# Shaping a nanobody against RteC

Our target was the RteC protein from Dyadobacter, possibly a single domain of it.

Target sequence: MKSSSFFIEKANEYIAEIDRLTASYIPASSVREKPGHQELSDEISDLKLKIKLLFFEFEHGHLFVEKVTRASPGNGNINQVNDHLLVIFRRYLNLFIEHLQLYRE

Starting nanobody, numbered sequentially along the chain: QVQLVESGGGLVQAGGSLRLSCAASGYTFSISVMGWFRQAPGKEREGVAAMDLDDGRILYADSVKGRFTISRDKGKNTVYLQMDSLKPEDTATYYCAAMTERGGSGRGGHWGQGTQVTVSS

The two are predicted to dock like this:
């Protein structure tokens, strides 16, 4: 059985990845596509699956899986959708870490 | 009650191939993710391949990329793992895993019993 430290370390790794993606992304101001938007969407989709798998391995992870699975893309263009998903993923990873810290006692 | 039935494991020589299958039944909610994990003696269980059944996204462990292929039967909750160019390092118990869309009052994650894959040198 993997430890709480393992899950916290992986969650922080994914948060760091979110922060890197967020920092490299500049929202488009027009309807024209900016370079790399599909690659960002692909990375976000991969990250979503990685997060779901992390939650799946945790004994109580079912409490978090639905939140990520049912994350609303929101309204807007692809860049706005990507930004929204990264905010949601970051939120639930932090809630997951908080949950793990409470159960370490 | 979700049940996962695995098949296709066995003994094979290095360089050989095996195809694993896993059929899910007894679910009330849609299955969100299906995939394969493995555990070798003395090691922690690790993810091998997974498919997000909502958007079709697939992930592989780096150690199996290009050699293993996950696929599904559309209209059925059955996934396959085609394992080619097998190495002795792939020797492990392989577990099918399924995650339902909702984890509410029941368990959201389900595991098969495991099937042994042994790759001889």
């Amino acid at each position: 059985m993997k430890s709480s430290s393992f899950f916290i370390e992986k969650a922080n790794e994914y948060i760091a990845e979110i922060d890197r993606l967020t920092a490299s992304y500049i929202p488009a101001s027009s309807v024209r596509e900016k370079p790399g938007h599909q690659e960002l969407s692909d990375e976000i989709s991969d990250l979503k699956l990685k997060i779901k798998l992390l939650f799946f391995e945790f004994e109580h992870g079912h409490l978090f899986v639905e939140k990520v699975t049912r994350a609303s893309p929101g309204n807007g263009n692809i860049n706005q959708v990507n930004d929204h998903l990264l905010v949601i993923f970051r939120r639930y990873l932090n809630l997951f870490i908080e949950h793990l810290q409470l159960y370490r006692e | 009650q979700v049940q996962l039935v695995e098949s296709g494991g066995g003994l094979v020589q290095a360089g050989g191939s095996l195809r694993l299958s896993c059929a899910a039944s007894g679910y009330t909610f849609s299955i969100s993710v299906m995939g394969w994990f493995r555990q070798a003696p003395g090691k922690e269980r690790e993810g091998v391949a997974a498919m997000d059944l909502d958007d079709g996204r697939i992930l592989y462990a780096d150690s199996v990329k290009g050699r293993f292929t996950i696929s599904r039967d559309k209209g059925k909750n059955t996934v396959y793992l085609q394992m080619d160019s097998l190495k002795p390092e792939d020797t492990a118990t392989y577990y099918c895993a399924a995650m339902t869309e909702r984890g509410g009052s029941g368990r959201g994650g389900h595991w098969g019993q495991g099937t042994q894959v042994t790759v001889s040198s």

All structures and outcomes here came from a computer model, so take them as plausible predictions that no experiment has checked.

## The face opposite target Lys52 and Phe56

The first trial made three replacements in the binder: Val33 to Gln, Asp52 to Val and Gly108 to Tyr. Val33 rested against target Leu49 and Lys52, Asp52 touched that leucine and formed a salt bridge with that lysine, and Gly108 grazed target His62. Predicted binding was greatly reduced, and the model found no reliable placement. A polar group in a greasy spot, or the missing charge pair, may have contributed. The starting design remained the parent, meaning the best so far.

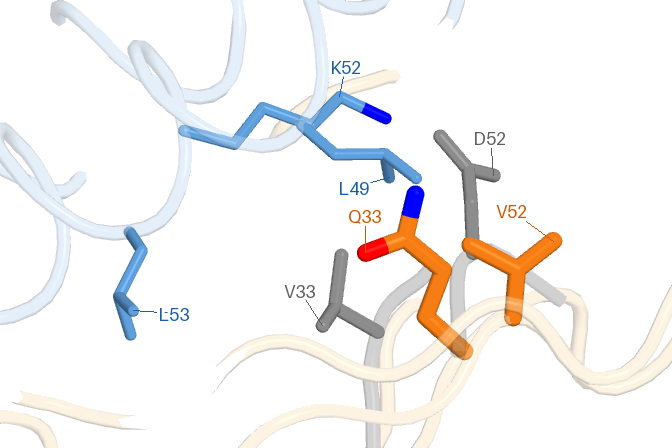
Binder Val33 to Gln and Asp52 to Val beside target Leu49, Lys52 and Leu53, with old side chains gray, new ones orange and target residues blue. Each close-up shows one of several predicted models, with close polar atoms joined by dashes; only those that persist from model to model count as bonds in the text.

Next came Ala97 to Pro and Gly109 to Ile, in the binder's third binding loop, CDR3. Ala97 lay against target Phe56, which Gly109 only brushed. This design outperformed the parent in silico and took its place. Pro97 had no steady contact and Ile109 still only brushed the ring, but binder Ser32 and Val33 now reached it, while binder Phe37 let go. Any benefit was probably indirect.

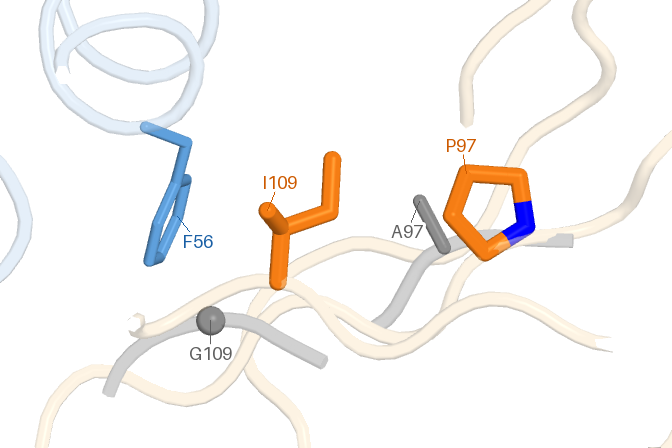
Binder Gly109 to Ile and Ala97 to Pro near target Phe56.

## CDR2 and the CDR3 contacts around target His62

The third trial changed Leu59 to Pro, Arg102 to Met and Gly106 to Leu. Leu59, in CDR2, sat against target Asp46, Leu49 and Lys50. Arg102 paired with target Glu66, and Gly106 made a backbone hydrogen bond to target His62. By the model, the variant was far less likely to bind, and its position was uncertain. Proline may have disturbed the strand as well as removing leucine's packing.

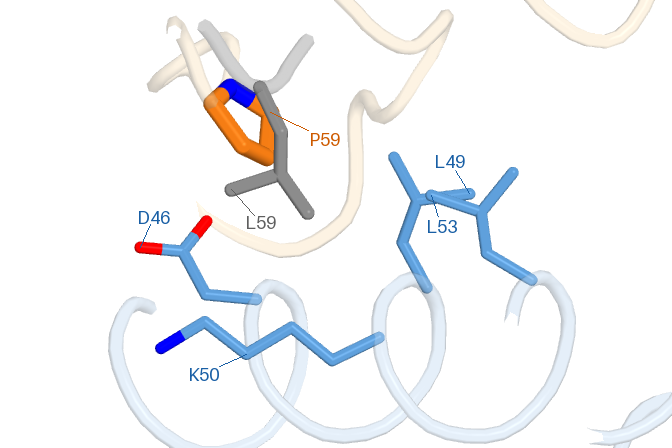
Binder Leu59 to Pro, overlaid on the parent's pose, with target Asp46, Leu49, Lys50 and Leu53.

Then came Gly104 to Asp with Gly106 to Leu, at two glycines touching target His62, the first only faintly. Predicted binding was sharply reduced, leaving no dependable contacts to read. Perhaps this pair restricted the loop's shape unfavorably.

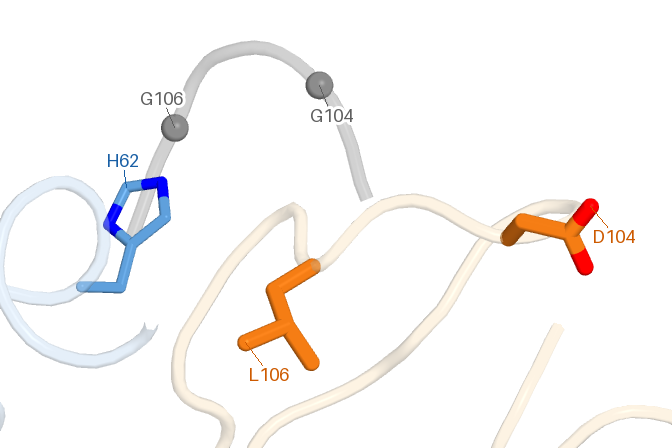
Binder Gly106 to Leu and Gly104 to Asp, overlaid on the parent's pose, near target His62.

What about their neighbors, Ser105 to Ile and Arg107 to Leu? Ser105 had no regular partner, while Arg107 formed a salt bridge with target Glu59. The variant underperformed in silico and could not be placed confidently. In this setting, the bridge may have been lost with nothing to compensate.

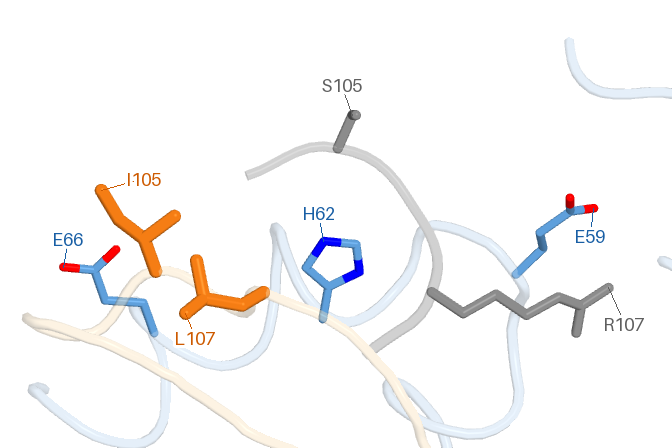
Binder Arg107 to Leu and Ser105 to Ile, overlaid on the parent's pose, with target Glu59, His62 and Glu66.

## The binding loops and the target's charged side chains

The sixth trial combined Asp54 to Ser, Arg57 to His, Met99 to Val and Glu101 to His. Asp54 bridged to target Lys52, and Arg57 to target Asp42 and Asp46. Met99 covered target Leu53 and Phe56, and Glu101 met target Val65 and Thr69. Predicted binding was reduced. No clear pose emerged, but a short, mostly neutral histidine would be a poor partner for two aspartates.

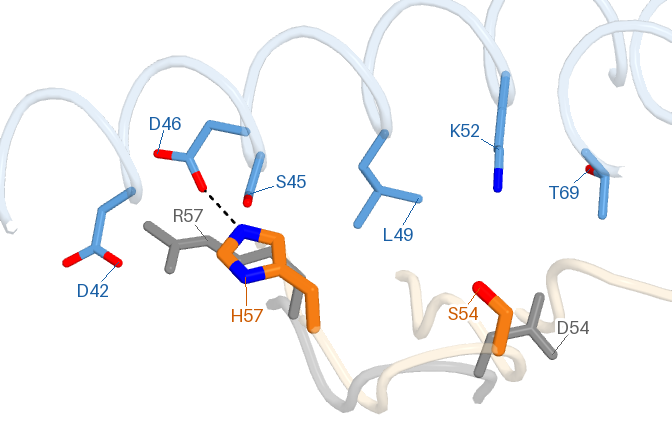
Binder Arg57 to His and Asp54 to Ser, with target Asp42, Asp46 and Lys52.

The seventh changed Ser32 to Asn, Asp52 to Gln, Arg57 to Glu and Thr100 to Ile. Ser32, in CDR1, hydrogen-bonded to target Lys52, also Asp52's partner. Arg57 held the two target aspartates, and Thr100 skimmed target Phe56 and His62. This design underperformed badly in silico, without a settled pose. Putting glutamate opposite two acids plausibly turned attraction into repulsion.

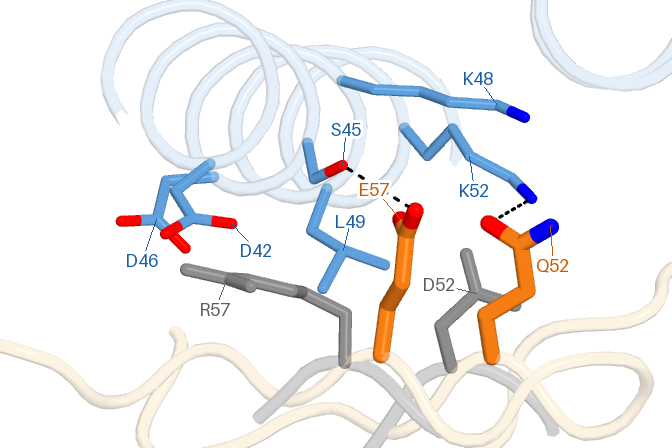
Binder Arg57 to Glu and Asp52 to Gln, with target Asp42, Asp46, Lys48 and Lys52.

Now take Leu59 to Pro, Met99 to Leu, Arg107 to His and Gly108 to Ala. Leu59 and Met99 supplied packing around target Leu49 and Phe56, Arg107 paired with target Glu59, and Gly108 made a backbone hydrogen bond to target His62. The model judged binding much less likely and offered no trustworthy arrangement. Proline was again a suspect, though never tested alone.

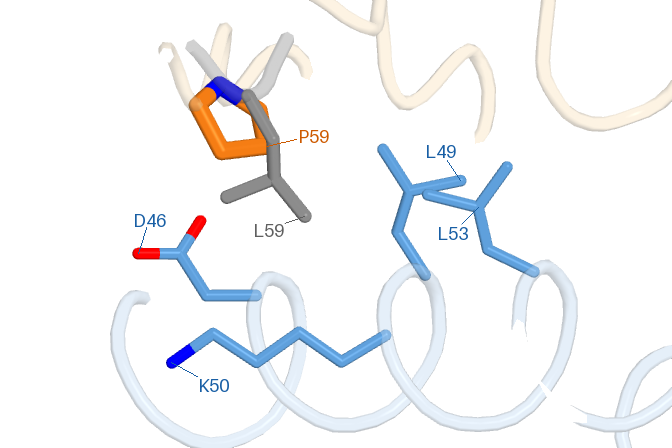
Binder Leu59 to Pro, overlaid on the parent's pose, beside target Asp46, Leu49, Lys50 and Leu53.

The ninth trial brought Ser32 to Arg, Ala50 to Trp, Arg57 to Gln and Arg102 to Lys. Their target partners included, respectively, Lys52, Leu53, the aspartate pair and Glu66. Predicted binding was strongly reduced. With the geometry unresolved, we could only suspect crowding by tryptophan, repulsion between the new arginine and target Lys52, or lost salt bridges.

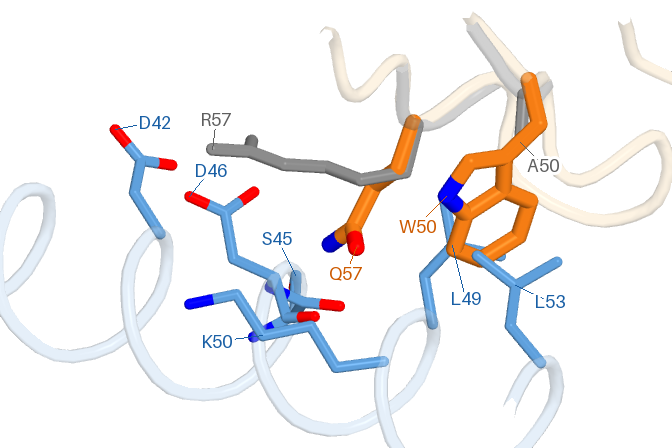
Binder Arg57 to Gln and Ala50 to Trp, overlaid on the parent's pose, with target Asp42, Asp46 and Leu53.

The tenth made Ser32 to Ala, Asp54 to Asn, Ile58 to Leu and Arg102 to Ser. Ser32 and Asp54 engaged target Lys52, Ile58 grazed target Asp46 and Leu49, and Arg102 bridged to target Glu66. The variant underperformed in silico. Its placement was unclear, but giving up several polar interactions together may have mattered.

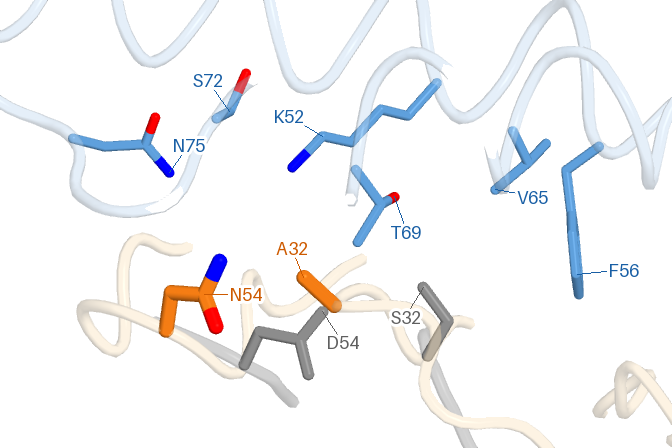
Binder Ser32 to Ala and Asp54 to Asn, with target residues including Lys52 and Phe56.

## Binder position 55 and the CDR3 surface

The eleventh trial changed Asp55 to Tyr, Gly106 to Leu and Arg107 to Leu. Asp55 had no steady partner, Gly106 bonded to target His62, and Arg107 to target Glu59. Predicted binding was improved, and this became the parent.

The binder shifted. Leu106 settled against target Phe55, Val65 and Tyr92, with backbone hydrogen bonds to target Thr69 and Tyr92. Leu107 added another to that threonine, while Tyr55 just reached target Ser45 and Lys48. Binder Asp52 and Asp54 gave up their bridges to target Lys52, so the new packing probably compensated. Notice that both leucines had appeared separately in variants that underperformed. Their value apparently depended on the accompanying replacements.

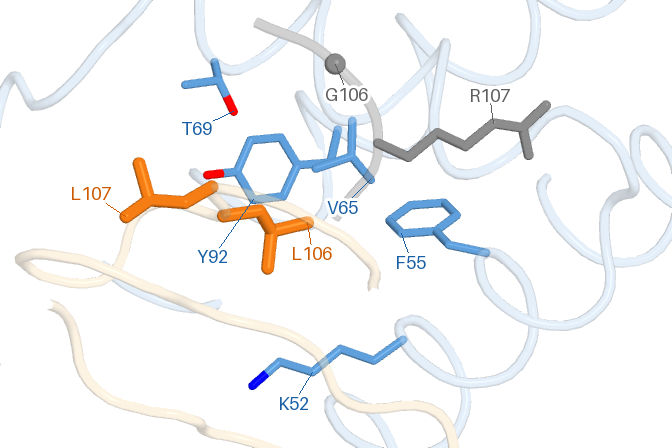
Binder Gly106 to Leu and Arg107 to Leu, with the old binder overlaid on the new pose, near target Phe55, Val65, Thr69 and Tyr92.

From there came Ser32 to Asn, Tyr55 to Asp, Arg57 to Trp and Ala98 to Gly. Ser32 still bonded to target Lys52 and Arg57 to the aspartate pair. Tyr55 lightly touched target Ser45 and Lys48, as Ala98 did target Phe56. The design fell far below the parent in silico. In a shifted pose, Asn32 lost contact, and Trp57 lay across both aspartates and hydrogen-bonded to target Asp46. That probably could not substitute for two salt bridges.

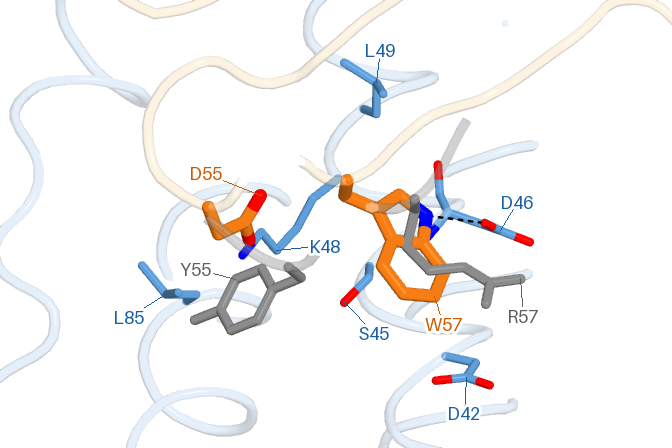
Binder Arg57 to Trp and Tyr55 to Asp, with target Asp42, Ser45, Asp46 and Lys48.

The thirteenth trial combined Tyr55 to Phe, Arg57 to Glu, Pro97 to Ser and Glu101 to Leu. The first two sat by target Ser45, with Arg57 holding the aspartates. In this parent, Pro97 pressed on target Phe56 and Glu101 paired with target Lys52. Binding was far less likely by the model, which gave no firm pose. Charge reversal at position 57 was again a plausible cause.

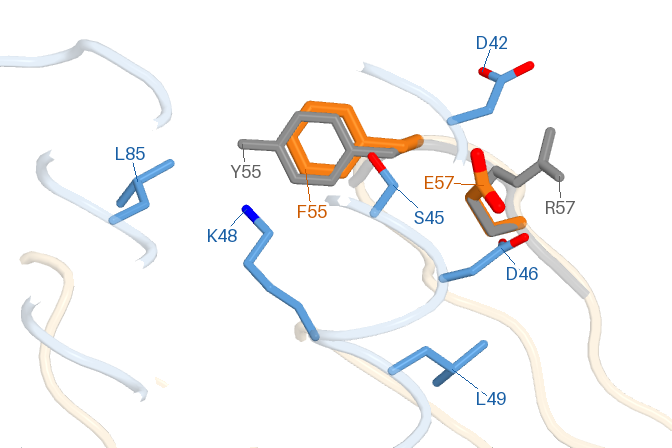
Binder Arg57 to Glu and Tyr55 to Phe, overlaid on the parent's pose, with target Asp42, Ser45, Asp46 and Lys48.

Next were Tyr55 to Leu and Ile58 to Gln. Tyr55 skimmed target Ser45 and Lys48, and Ile58 skimmed target Leu49. Predicted binding was reduced. Leu55 still grazed the serine and Gln58 had no steady partner, differences too small to explain the result well.

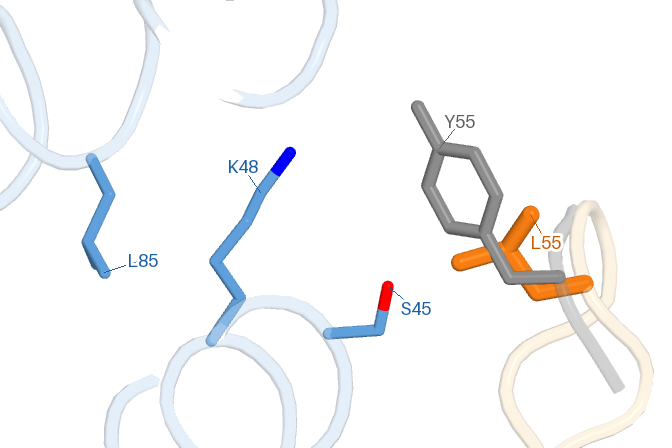
Binder Tyr55 to Leu near target Ser45, Lys48 and Leu85.

The fifteenth trial made Asp52 to Asn, Tyr55 to Asp, Leu106 to Met and Ile109 to Lys. Asp52 touched target Leu49, and Tyr55 sat at the rim. Leu106 and Ile109 now shared target Phe55 and Val65, with Ile109 also covering target Phe56, Gly61 and His62. The variant underperformed by a wide margin in silico. As the pose moved, Met106 ended up at target His60 and His62, and Lys109 only brushed target Phe56. A charge probably suited this largely nonpolar surface poorly.

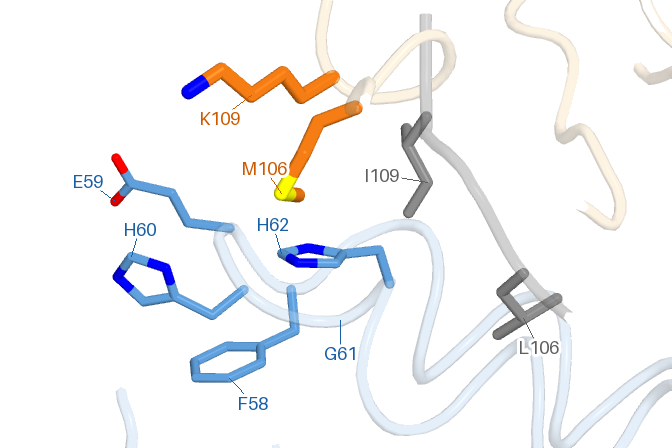
Binder Leu106 to Met and Ile109 to Lys, with the old binder overlaid on the new pose, near target His60, Gly61 and His62.

Then came Tyr55 to Asp, Ile58 to Thr, Pro97 to Ala and Leu106 to Phe. The first two made only glancing contacts, whereas Pro97 met target Phe56 and Leu106 met target Phe55, Val65 and Tyr92. Predicted binding was greatly reduced, with no convincing placement. The rigid ring may have fitted poorly in leucine's site, but the other replacements could also have been responsible.

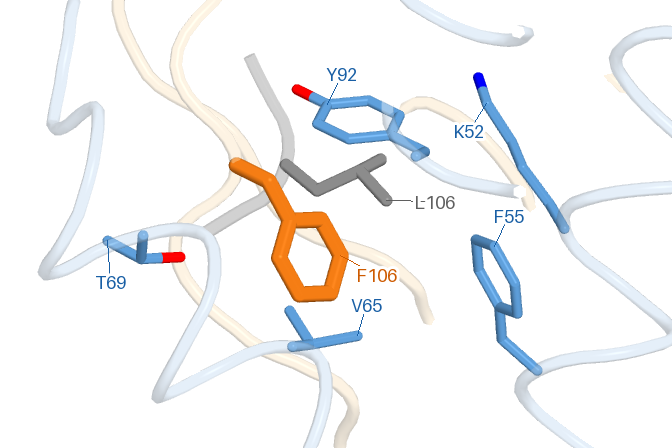
Binder Leu106 to Phe, overlaid on the parent's pose, with target Phe55, Val65, Thr69 and Tyr92.

## The CDR3 tip and the contacts around target Leu49

The seventeenth trial changed Phe29 to Pro, Asp54 to Gly, Gly104 to Leu and Ser105 to Ile. The first two had no steady contacts. Gly104 grazed target Ile88 and Tyr92, and Ser105 grazed target Ser72 and Tyr92. By the model, this design was more likely to bind, and it became the parent.

Leu104 nestled among target Ile78, Gln80, Leu85 and Ile88, with a backbone hydrogen bond to target Tyr92. Ile105 lay against target Ser72 and Ile78. Since Pro29 and Gly54 still lacked partners, the wider nonpolar contact was the likeliest explanation, though it was not isolated.

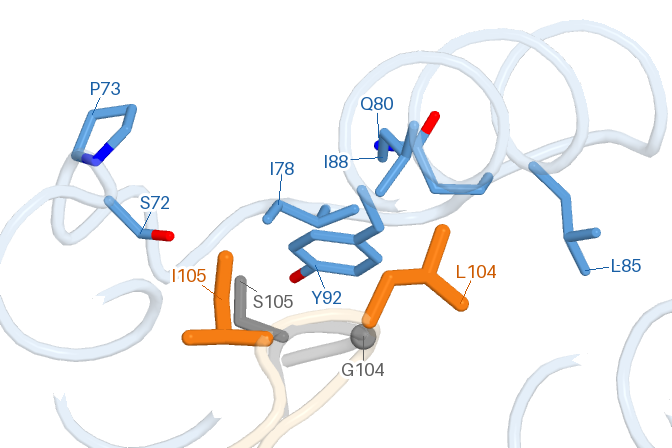
Binder Gly104 to Leu and Ser105 to Ile, with target Ser72, Ile78, Gln80, Leu85, Ile88 and Tyr92.

The eighteenth made Val33 to Ile, Leu59 to Glu and Leu104 to Val. Val33 touched target Leu49, Lys52 and Phe56, Leu59 touched target Leu49, Lys50 and Leu53, and Leu104 filled the patch we just saw. Predicted binding was sharply reduced. Ile33 and binder Trp111 lost target Phe56, Glu59 kept only target Leu53, and Val104 no longer reached target Ile78 or Gln80. Thinner packing at all three sites probably added up.

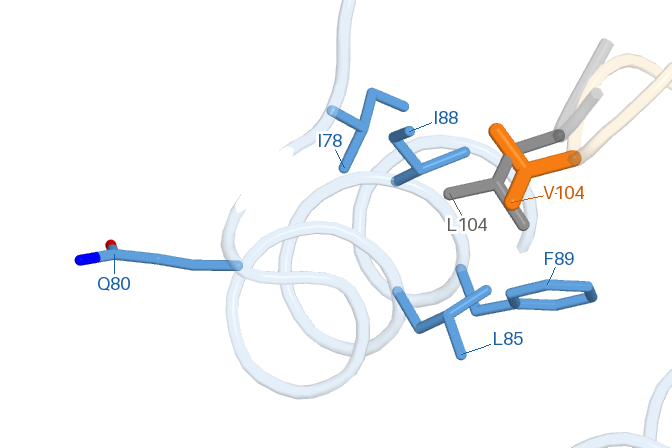
Binder Leu104 to Val, with target Ile78, Gln80, Leu85, Ile88 and Phe89.

## The whole interface

The best design came from the seventeenth trial. It carried Phe29 to Pro, Asp54 to Gly, Asp55 to Tyr, Ala97 to Pro, Gly104 to Leu, Ser105 to Ile, Gly106 to Leu, Arg107 to Leu and Gly109 to Ile. It far outperformed the start in silico, although confidence in its predicted interface was only moderate.

Its sequence: QVQLVESGGGLVQAGGSLRLSCAASGYTPSISVMGWFRQAPGKEREGVAAMDLGYGRILYADSVKGRFTISRDKGKNTVYLQMDSLKPEDTATYYCPAMTERGLILLGIHWGQGTQVTVSS

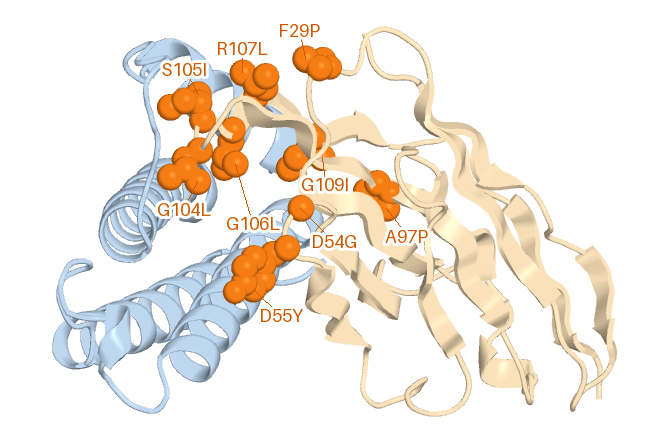
The final complex, with the target pale blue, the binder pale orange and side chains that differ from the start as orange spheres.

So what did this target want? The predictions favored an aliphatic CDR3, with Leu104 and Ile105 around target Ile78, Leu106 and Ile109 around target Phe55, and backbone hydrogen bonds to target Thr69 and Tyr92. They also favored keeping binder Val33, Phe37, Ala50, Leu59, Pro97, Met99 and Trp111 as a nonpolar cover over target Leu49, Leu53 and Phe56.

Around that core, they favored matching polar partners: binder Arg57 for target Asp42 and Asp46, binder Ser32 and Glu101 for target Lys52, and binder Asp52 and Glu44 for target Lys48 and Lys2, respectively.

They disfavored designs that lost the arginine at binder position 57, put proline or glutamate at 59, shortened Leu104 or put lysine at 109. Because replacements always came in groups, each of those warnings remained an inference.